Scientist: How does a helical minibinder grip a site made largely of strands, where valines, threonines and a methionine lie beside charged side chains? The target is a pyridoxamine 5'-phosphate oxidase family protein from an unclassified Streptomyces.

The target sequence is: MFQNDAFRPLDRQECLRLLAKVPVGRVVYTRQALPAVLPVNFSLDTDASVLLCTSPGADLLRAVDGVVVAFEADDFDAATRSGWSVVVTGRATVVTDPAEQERLSQAGPLSWMPLRDAVFVRIESEMVTGRELGGALGTR

The starting binder is: DKEIERKFKLLRKVEKQMDKGGLDEYLASFIVGELIEDIKKVKDKKEKEKYIKKLEVLLKEVSKFLDPEVRKYLQEKFDELKKS

The predicted pose of the binder on its target:
């Protein structure tokens, strides 16, 4: 195993529960043949897909629609030297269905932009991988 | 195994979008690495051999897009899996 021995792998359900605890992650995608990383506010939908929003015309939209990307979120506590990281790898799609746009626009955590301007991107949770440091999660 | 099947499907999707360089090489390498580790843990010998065979085909397809050092590394890990 190429991981540091201090890291313990997490299963899918543990990863998904941890993702629900933080409001910010990073989309990792290909832009003009180079890797790009964009911090985003996100939430999980009921199907465990990652939901994020951005402005119309953002370069992100053209780069990710229909494309497999990665998304990463983490939470580390420097005082206890413990925490976790989770990577979601899956196909991203721009949400175009008007009923879905309306439903997502009414979700409070994703409405930090004017609702009429928001464009939503969904990343399917096709592969979910995670690691923990320090074992802090074992106490529940 | 559901997780292994999900990863094979995802690797196929990445293979269809690959170009040289960029994030797609990383994504393919990441998924292959995860598959190798998962297949190591498969207890049923017949199922394990099925997955090894399936991974061998896909690894060959994605390898033509990989940096030579990454290709060598993944091939070494895969060869270790075949011997186990």
């Amino acid at each position: 195993m190429f991981q540091n021995d201090a890291f313990r792998p997490l299963d899918r359900q543990e990863c998904l529960r941890l993702l629900a605890k933080v409001p910010v992650g990073r989309v990792v995608y290909t832009r003009q043949a180079l890797p790009a990383v964009l911090p985003v506010n996100f939430s999980l939908d009921t199907d465990a897909s990652v939901l994020l929003c951005t402005s119309p015309g953002a370069d992100l939209l053209r780069a990710v629609d229909g494309v497999v990307v990665a998304f990463e979120a983490d939470d580390f506590d420097a005082a206890t030297r413990s925490g976790w990281s989770v990577v979601v790898t899956g196909r991203a799609t721009v949400v175009t269905d008007p009923a879905e746009q309306e439903r997502l626009s009414q979700a409070g955590p994703l409405s930090w932009m004017p609702l009429r301007d928001a464009v939503f991107v969904r990343i399917e949770s096709e592969m979910v991988t995670g690691r923990e440091l320090g074992g802090a999660l074992g106490t529940r | 195994d559901k997780e292994i099947e999900r990863k094979f499907k995802l690797l196929r999707k990445v293979e269809k979008q690959m170009d040289k360089g960029g994030l797609d090489e990383y994504l393919a390498s990441f998924i292959v690495g995860e598959l190798i580790e998962d297949i190591k843990k498969v207890k049923d010998k017949k199922e394990k051999e099925k997955y090894i065979k399936k991974l061998e085909v896909l690894l060959k397809e994605v390898s033509k897009f990989l940096d030579p050092e990454v290709r060598k590394y993944l091939q070494e890990k895969f060869d270790e899996l075949k011997k186990s």

Colleague: It needs to cover the greasy surface while giving nearby polar groups suitable partners. Here the binder's first two helices face the site. Every structure and outcome we discuss is a computed prediction, untested by experiment.

Scientist: Start with the binder swaps R6K and K7R. Is that mutant an improvement or a regression?

Colleague: A large predicted regression. In helix 1, R6 sits near the target's like-charged R12, and K7 rests against the target's M127. The mutant has no reliable pose. Both swaps preserve charge, so side-chain shape may matter, but neither can be blamed alone.

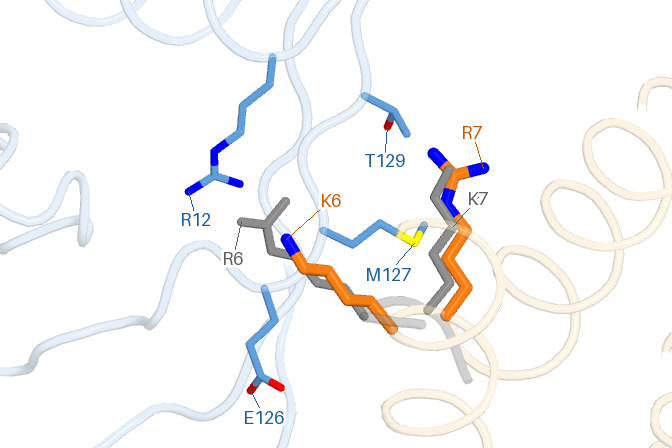
R6K and K7R near target R12, E126 and M127, with old side chains gray, new ones orange and target residues blue. Each close-up shows one of several predicted models, with close polar atoms joined by dashes; the text goes by what most predictions agree on, which may be fewer bonds.

Scientist: Briefly, Q17M and binding?

Colleague: It badly impairs predicted binding. Q17, in helix 1, touches the target's V68 and hydrogen-bonds to its backbone. Methionine is similar in length but lacks the amide, which may be why no convincing pose emerges.

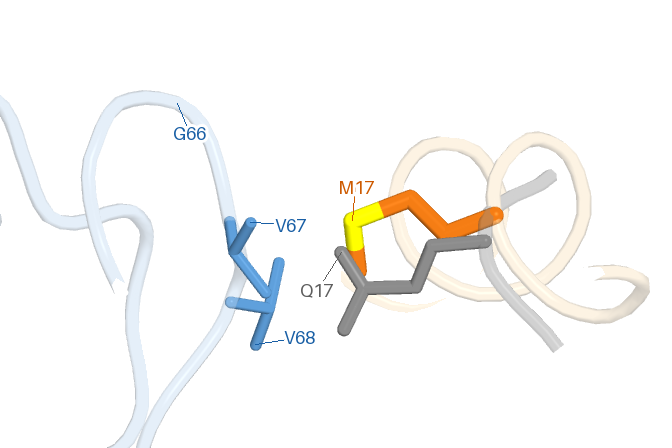
Q17M beside target G66, V67 and V68.

Scientist: Where does K9R with G22P stand?

Colleague: Ahead, by prediction, so this becomes the working design. Position 9, in helix 1, makes no lasting contact either way. Position 22, in helix 2, only grazes the target around A33 before and after. Binder R6 gains packing against target E126, while binder L23 loses a backbone hydrogen bond to target T30. Proline might stiffen the start of helix 2, but the contacts don't settle the cause.

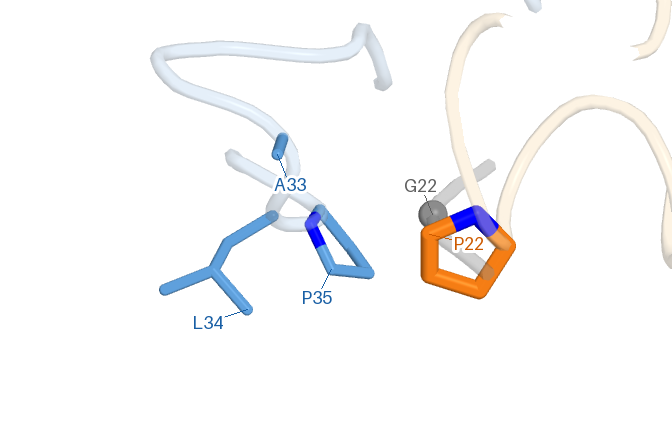
G22P beside target A33, L34 and P35.

Scientist: Do L23W and E34W leave the target bound more firmly?

Colleague: No, far less firmly in the prediction. In helix 2, L23 lies against target V28 and Y29, and E34 against target M127 and T129. With the tryptophans there is no dependable pose. Either ring could be too bulky for its place.

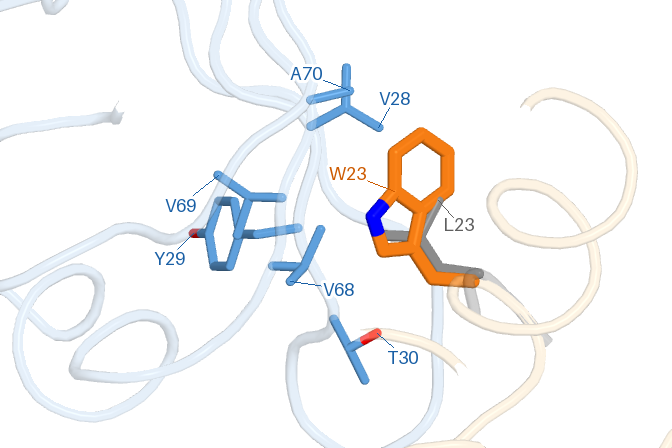
L23W near target V28, Y29 and T30, with the mutant laid onto the earlier design's pose.

Scientist: Which way does affinity move with R6Q and P22L?

Colleague: Predicted affinity drops sharply. Q6 removes the like charge near target R12 and hydrogen-bonds to target E126, and L22 makes a backbone hydrogen bond with target A33. However, binder K13 loses its salt bridge to target E124. That loss, or giving up proline's rigidity, may outweigh the new bonds.

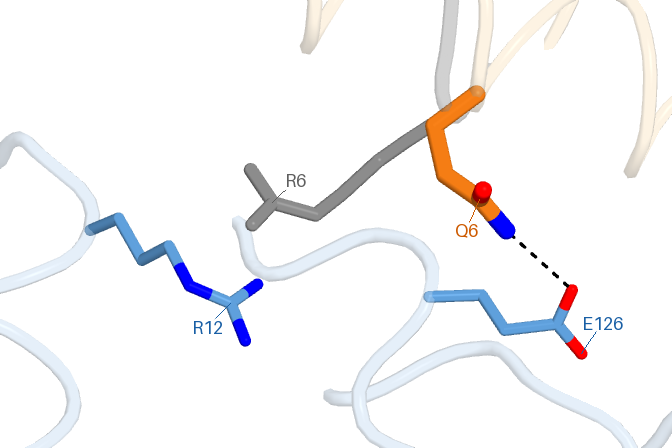
R6Q beside target R12 and E126.

Scientist: Is Q17H with L27E an improvement or a regression?

Colleague: A severe regression is predicted, with no settled pose. Histidine may not reproduce Q17's hydrogen bond to the target backbone. L27, in helix 2, covers target V68, and glutamate would put a charge against that nonpolar surface. Either could be responsible.

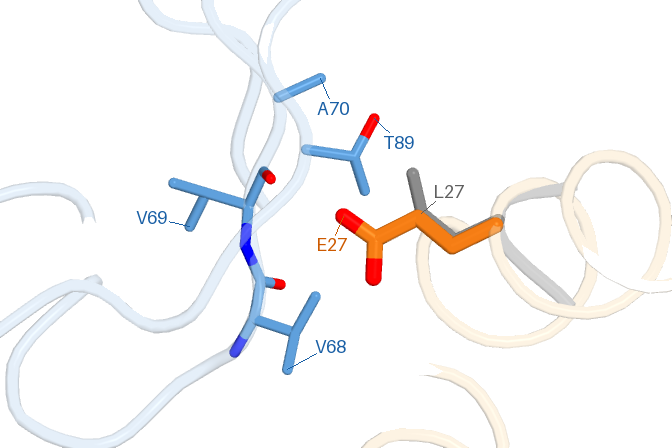
L27E near target V68, V69, A70 and T89, with the mutant laid onto the earlier design's pose.

Scientist: And the effect of E3Q with L10F?

Colleague: They greatly impair modelled binding and leave the pose uncertain. In helix 1, E3 merely brushes target R12, whereas L10 nestles among target V68, T89, G90 and E126. I suspect phenylalanine crowds that spot, though the swaps aren't separated.

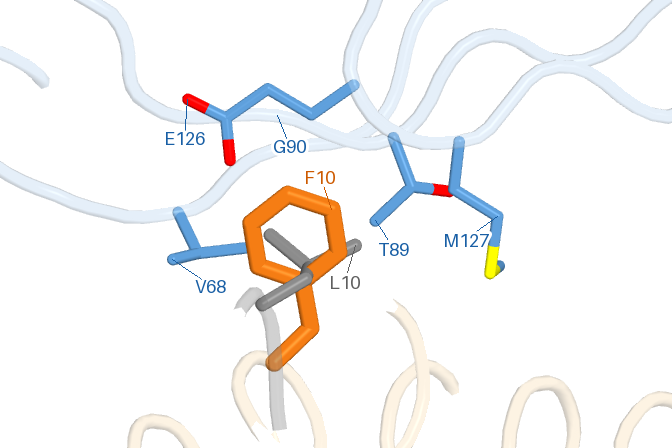
L10F among target V68, T89, G90, E126 and M127.

Scientist: Where do L10R and K13A leave us?

Colleague: Far behind the working design in the prediction, again without a trustworthy pose. Arginine brings a charge to where L10 meets target V68. Alanine removes K13's salt bridges from helix 1 to target E124 and E126. Both packing and charge pairing plausibly suffer.

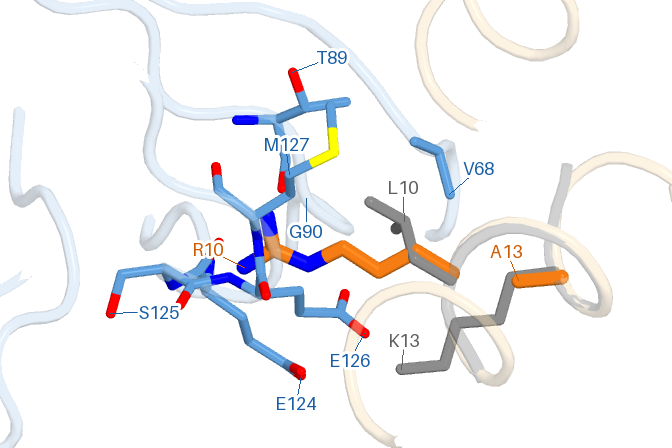
L10R and K13A near target V68, T89, E124 and E126, with the mutant laid onto the earlier design's pose.

Scientist: Does D24L hold the target more firmly?

Colleague: Yes, it is predicted to hold much more firmly, and it joins the working design. In helix 2, D24 just skims target V68, and leucine lightly touches T30, V67 and V68. Binder Q17 shifts its packing from V68 to V67 and adds a hydrogen bond to the target's G66 backbone. Binder E3 gains a salt bridge to target R12, while binder K13 leaves V68. Removing a charge beside the valines may let the whole binder seat better.

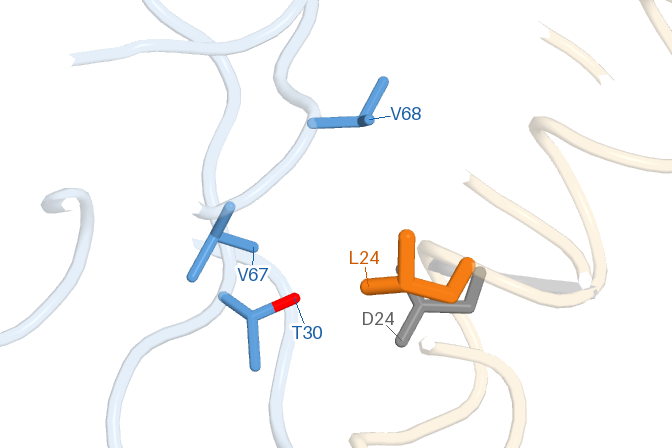
D24L beside target T30, V67 and V68.

Scientist: Which direction does affinity take with E37I and D38T?

Colleague: Downward, as computed. Neither helix 2 position holds a steady target contact before or after, so the interface offers no explanation. Beta-branched residues tend to suit helices poorly, which could contribute.

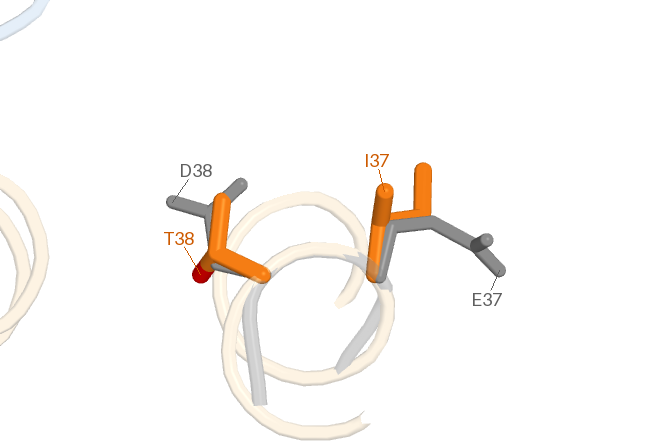
E37I and D38T, with no target residue close enough to draw.

Scientist: V14L with F30E: improvement or regression?

Colleague: A predicted regression. Position 14, in helix 1, still meets target V68. In helix 2, F30 lies on target M127 and T129, whereas glutamate hardly reaches M127. Binder Q17 also loses its bond to target G66, and binder K20 and L23 lose contact with target V67 and P35, respectively. This mutant alone cannot say which swap costs more.

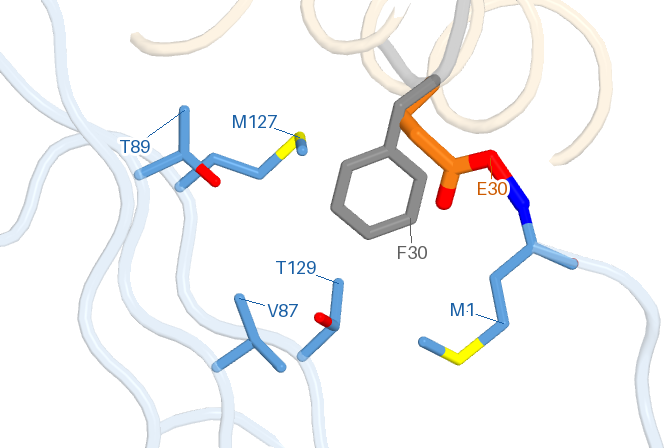
F30E near target V87, T89, M127 and T129.

Scientist: Briefly, F30E with K77R?

Colleague: The pair improves predicted binding, and both enter the working design. E30 again gives up the ring's packing, and binder L23 leaves target P35. Position 77, in helix 4, has no stable target contact as either residue. The contacts don't explain the gain, but the ring appears dispensable, which casts suspicion on V14L in the previous mutant.

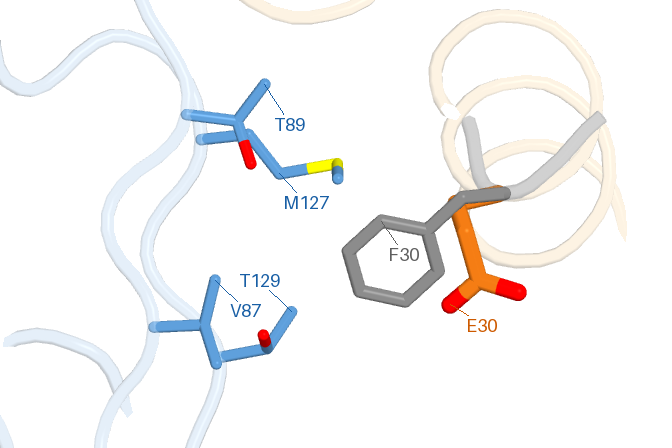
F30E beside target V87, T89, M127 and T129.

Scientist: Then where does V14L stand by itself?

Colleague: Far behind, according to the prediction. Leucine still touches target V68, but binder Q17 shifts onto V68 and loses its G66 hydrogen bond. Binder K20 comes off target V67, and binder L27 off V68. One extra carbon seems enough to dislodge the neighbouring contacts.

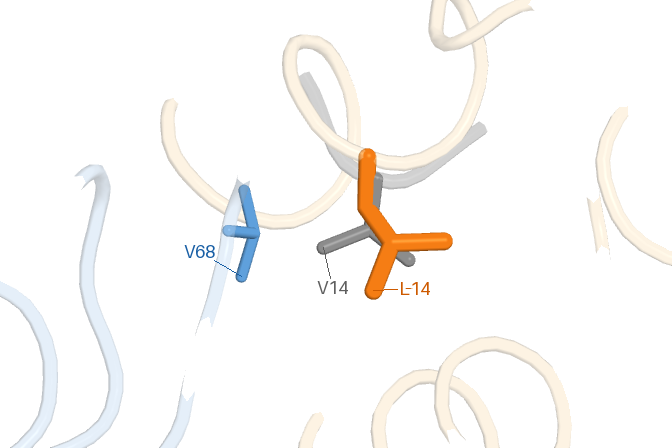
V14L against target V68.

Scientist: Is the target held more firmly with K40G?

Colleague: No, predicted binding is about as firm, and the working design keeps K40. This helix 2 position has no regular target contact with either residue. The salt bridge from binder E3 to target R12 disappears, suggesting it is not essential.

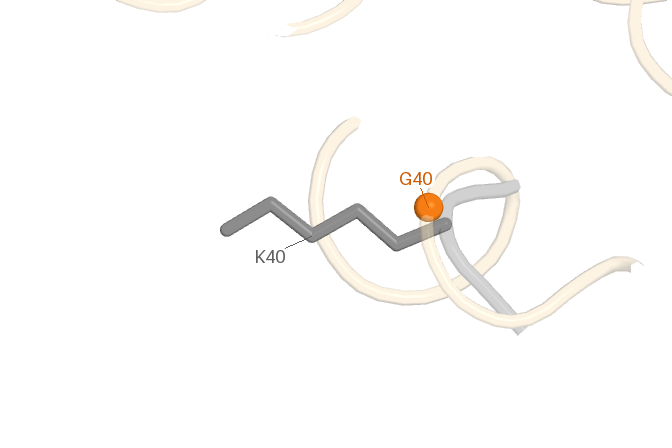
K40G, with no target residue within drawing range.

Scientist: Which way do V14L and K83A move affinity?

Colleague: Steeply down, in the prediction. Position 83, in helix 4, makes no steady contact before or after. L14 stays on target V68, while binder Q17 again loses target G66 and binder K20 loses V67. That echoes V14L alone, making leucine the likely cause.

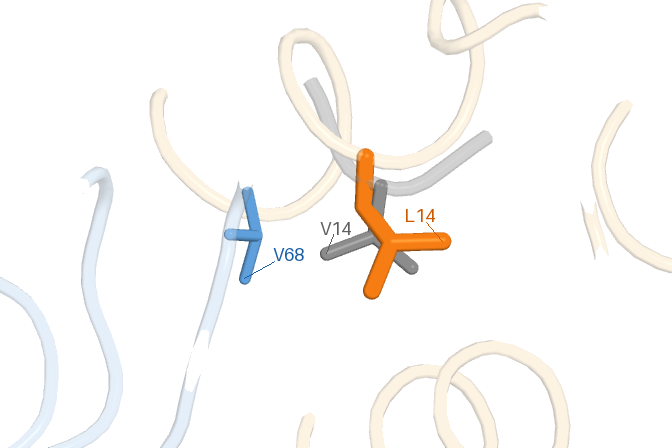
V14L next to target V68.

Scientist: Is F8L an improvement or a regression?

Colleague: Neither; it is predicted to perform on par, and F8 stays. Although it belongs to helix 1, position 8 has no persistent target contact with either side chain, which fits its tolerance of this swap.

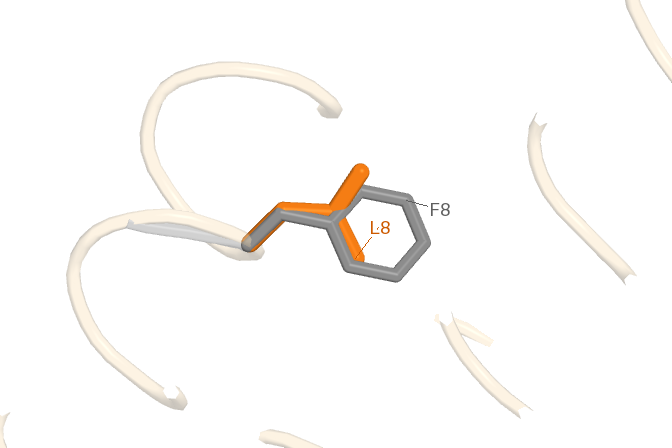
F8L, with no target residue near enough to show.

Scientist: What do V14A and Q17E do to binding?

Colleague: They strongly impair it, as modelled. Alanine scarcely reaches target V68. E17 keeps contacts with target V67 and the V68 backbone but loses the bond to G66, perhaps because a carboxylate cannot donate hydrogen bonds as an amide does. Binder E3, K13 and K20 also lose contacts. The swaps' separate shares are unknown.

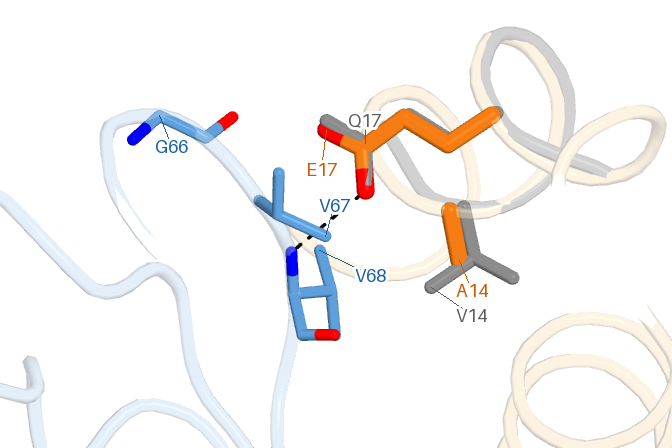
V14A and Q17E beside target G66, V67 and V68.

Scientist: Where does E3Q with K13Y stand?

Colleague: Behind the working design, by prediction. Q3 still touches target R12 and Y13 still touches target R91, but the salt bridges to R12, E124 and E126 are gone. Binder R9 picks up a bridge to E126, apparently too little to compensate.

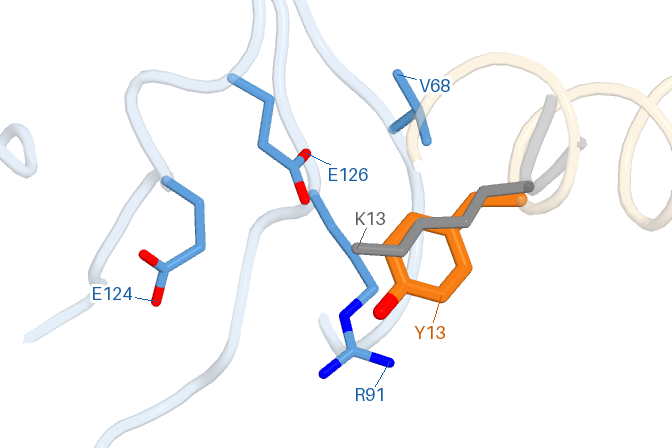
K13Y near target V68, R91, E124 and E126.

Scientist: Which design is best overall?

Colleague: The one carrying K9R, G22P, D24L, F30E and K77R. It is predicted to bind far better than the start, and its interface is modelled with confidence.

Its sequence is: DKEIERKFRLLRKVEKQMDKGPLLEYLASEIVGELIEDIKKVKDKKEKEKYIKKLEVLLKEVSKFLDPEVRKYLQERFDELKKS

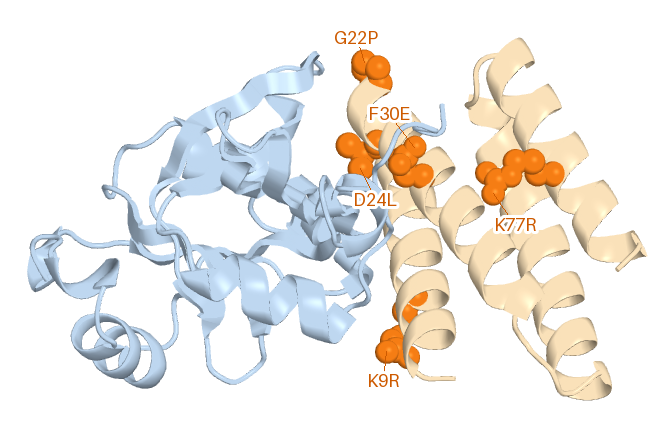
The final complex, with the target pale blue, the binder pale orange and side chains that differ from the start as orange spheres.

Scientist: So what does this target want from a binder?

Colleague: The predictions favor closely fitted aliphatic side chains around the target's V68: binder L10, V14 and L27, with L23 on target V28 and Y29. At binder position 24 they prefer leucine to aspartate, and at 14 valine to leucine. They favor glutamine at 17, whose amide bonds to the backbone of target G66 and V68, and lysine at 13, facing target E124 and E126. Binder K7, I31 and E34 cover target M127, so position 30 can do without a ring.

Mutants with aromatic bulk at 10 or 23, or charge at 10 or 27, fare badly, though those swaps all come in pairs. The predictions argue against enlarging V14, replacing Q17's amide or crowding the nonpolar patch with charges.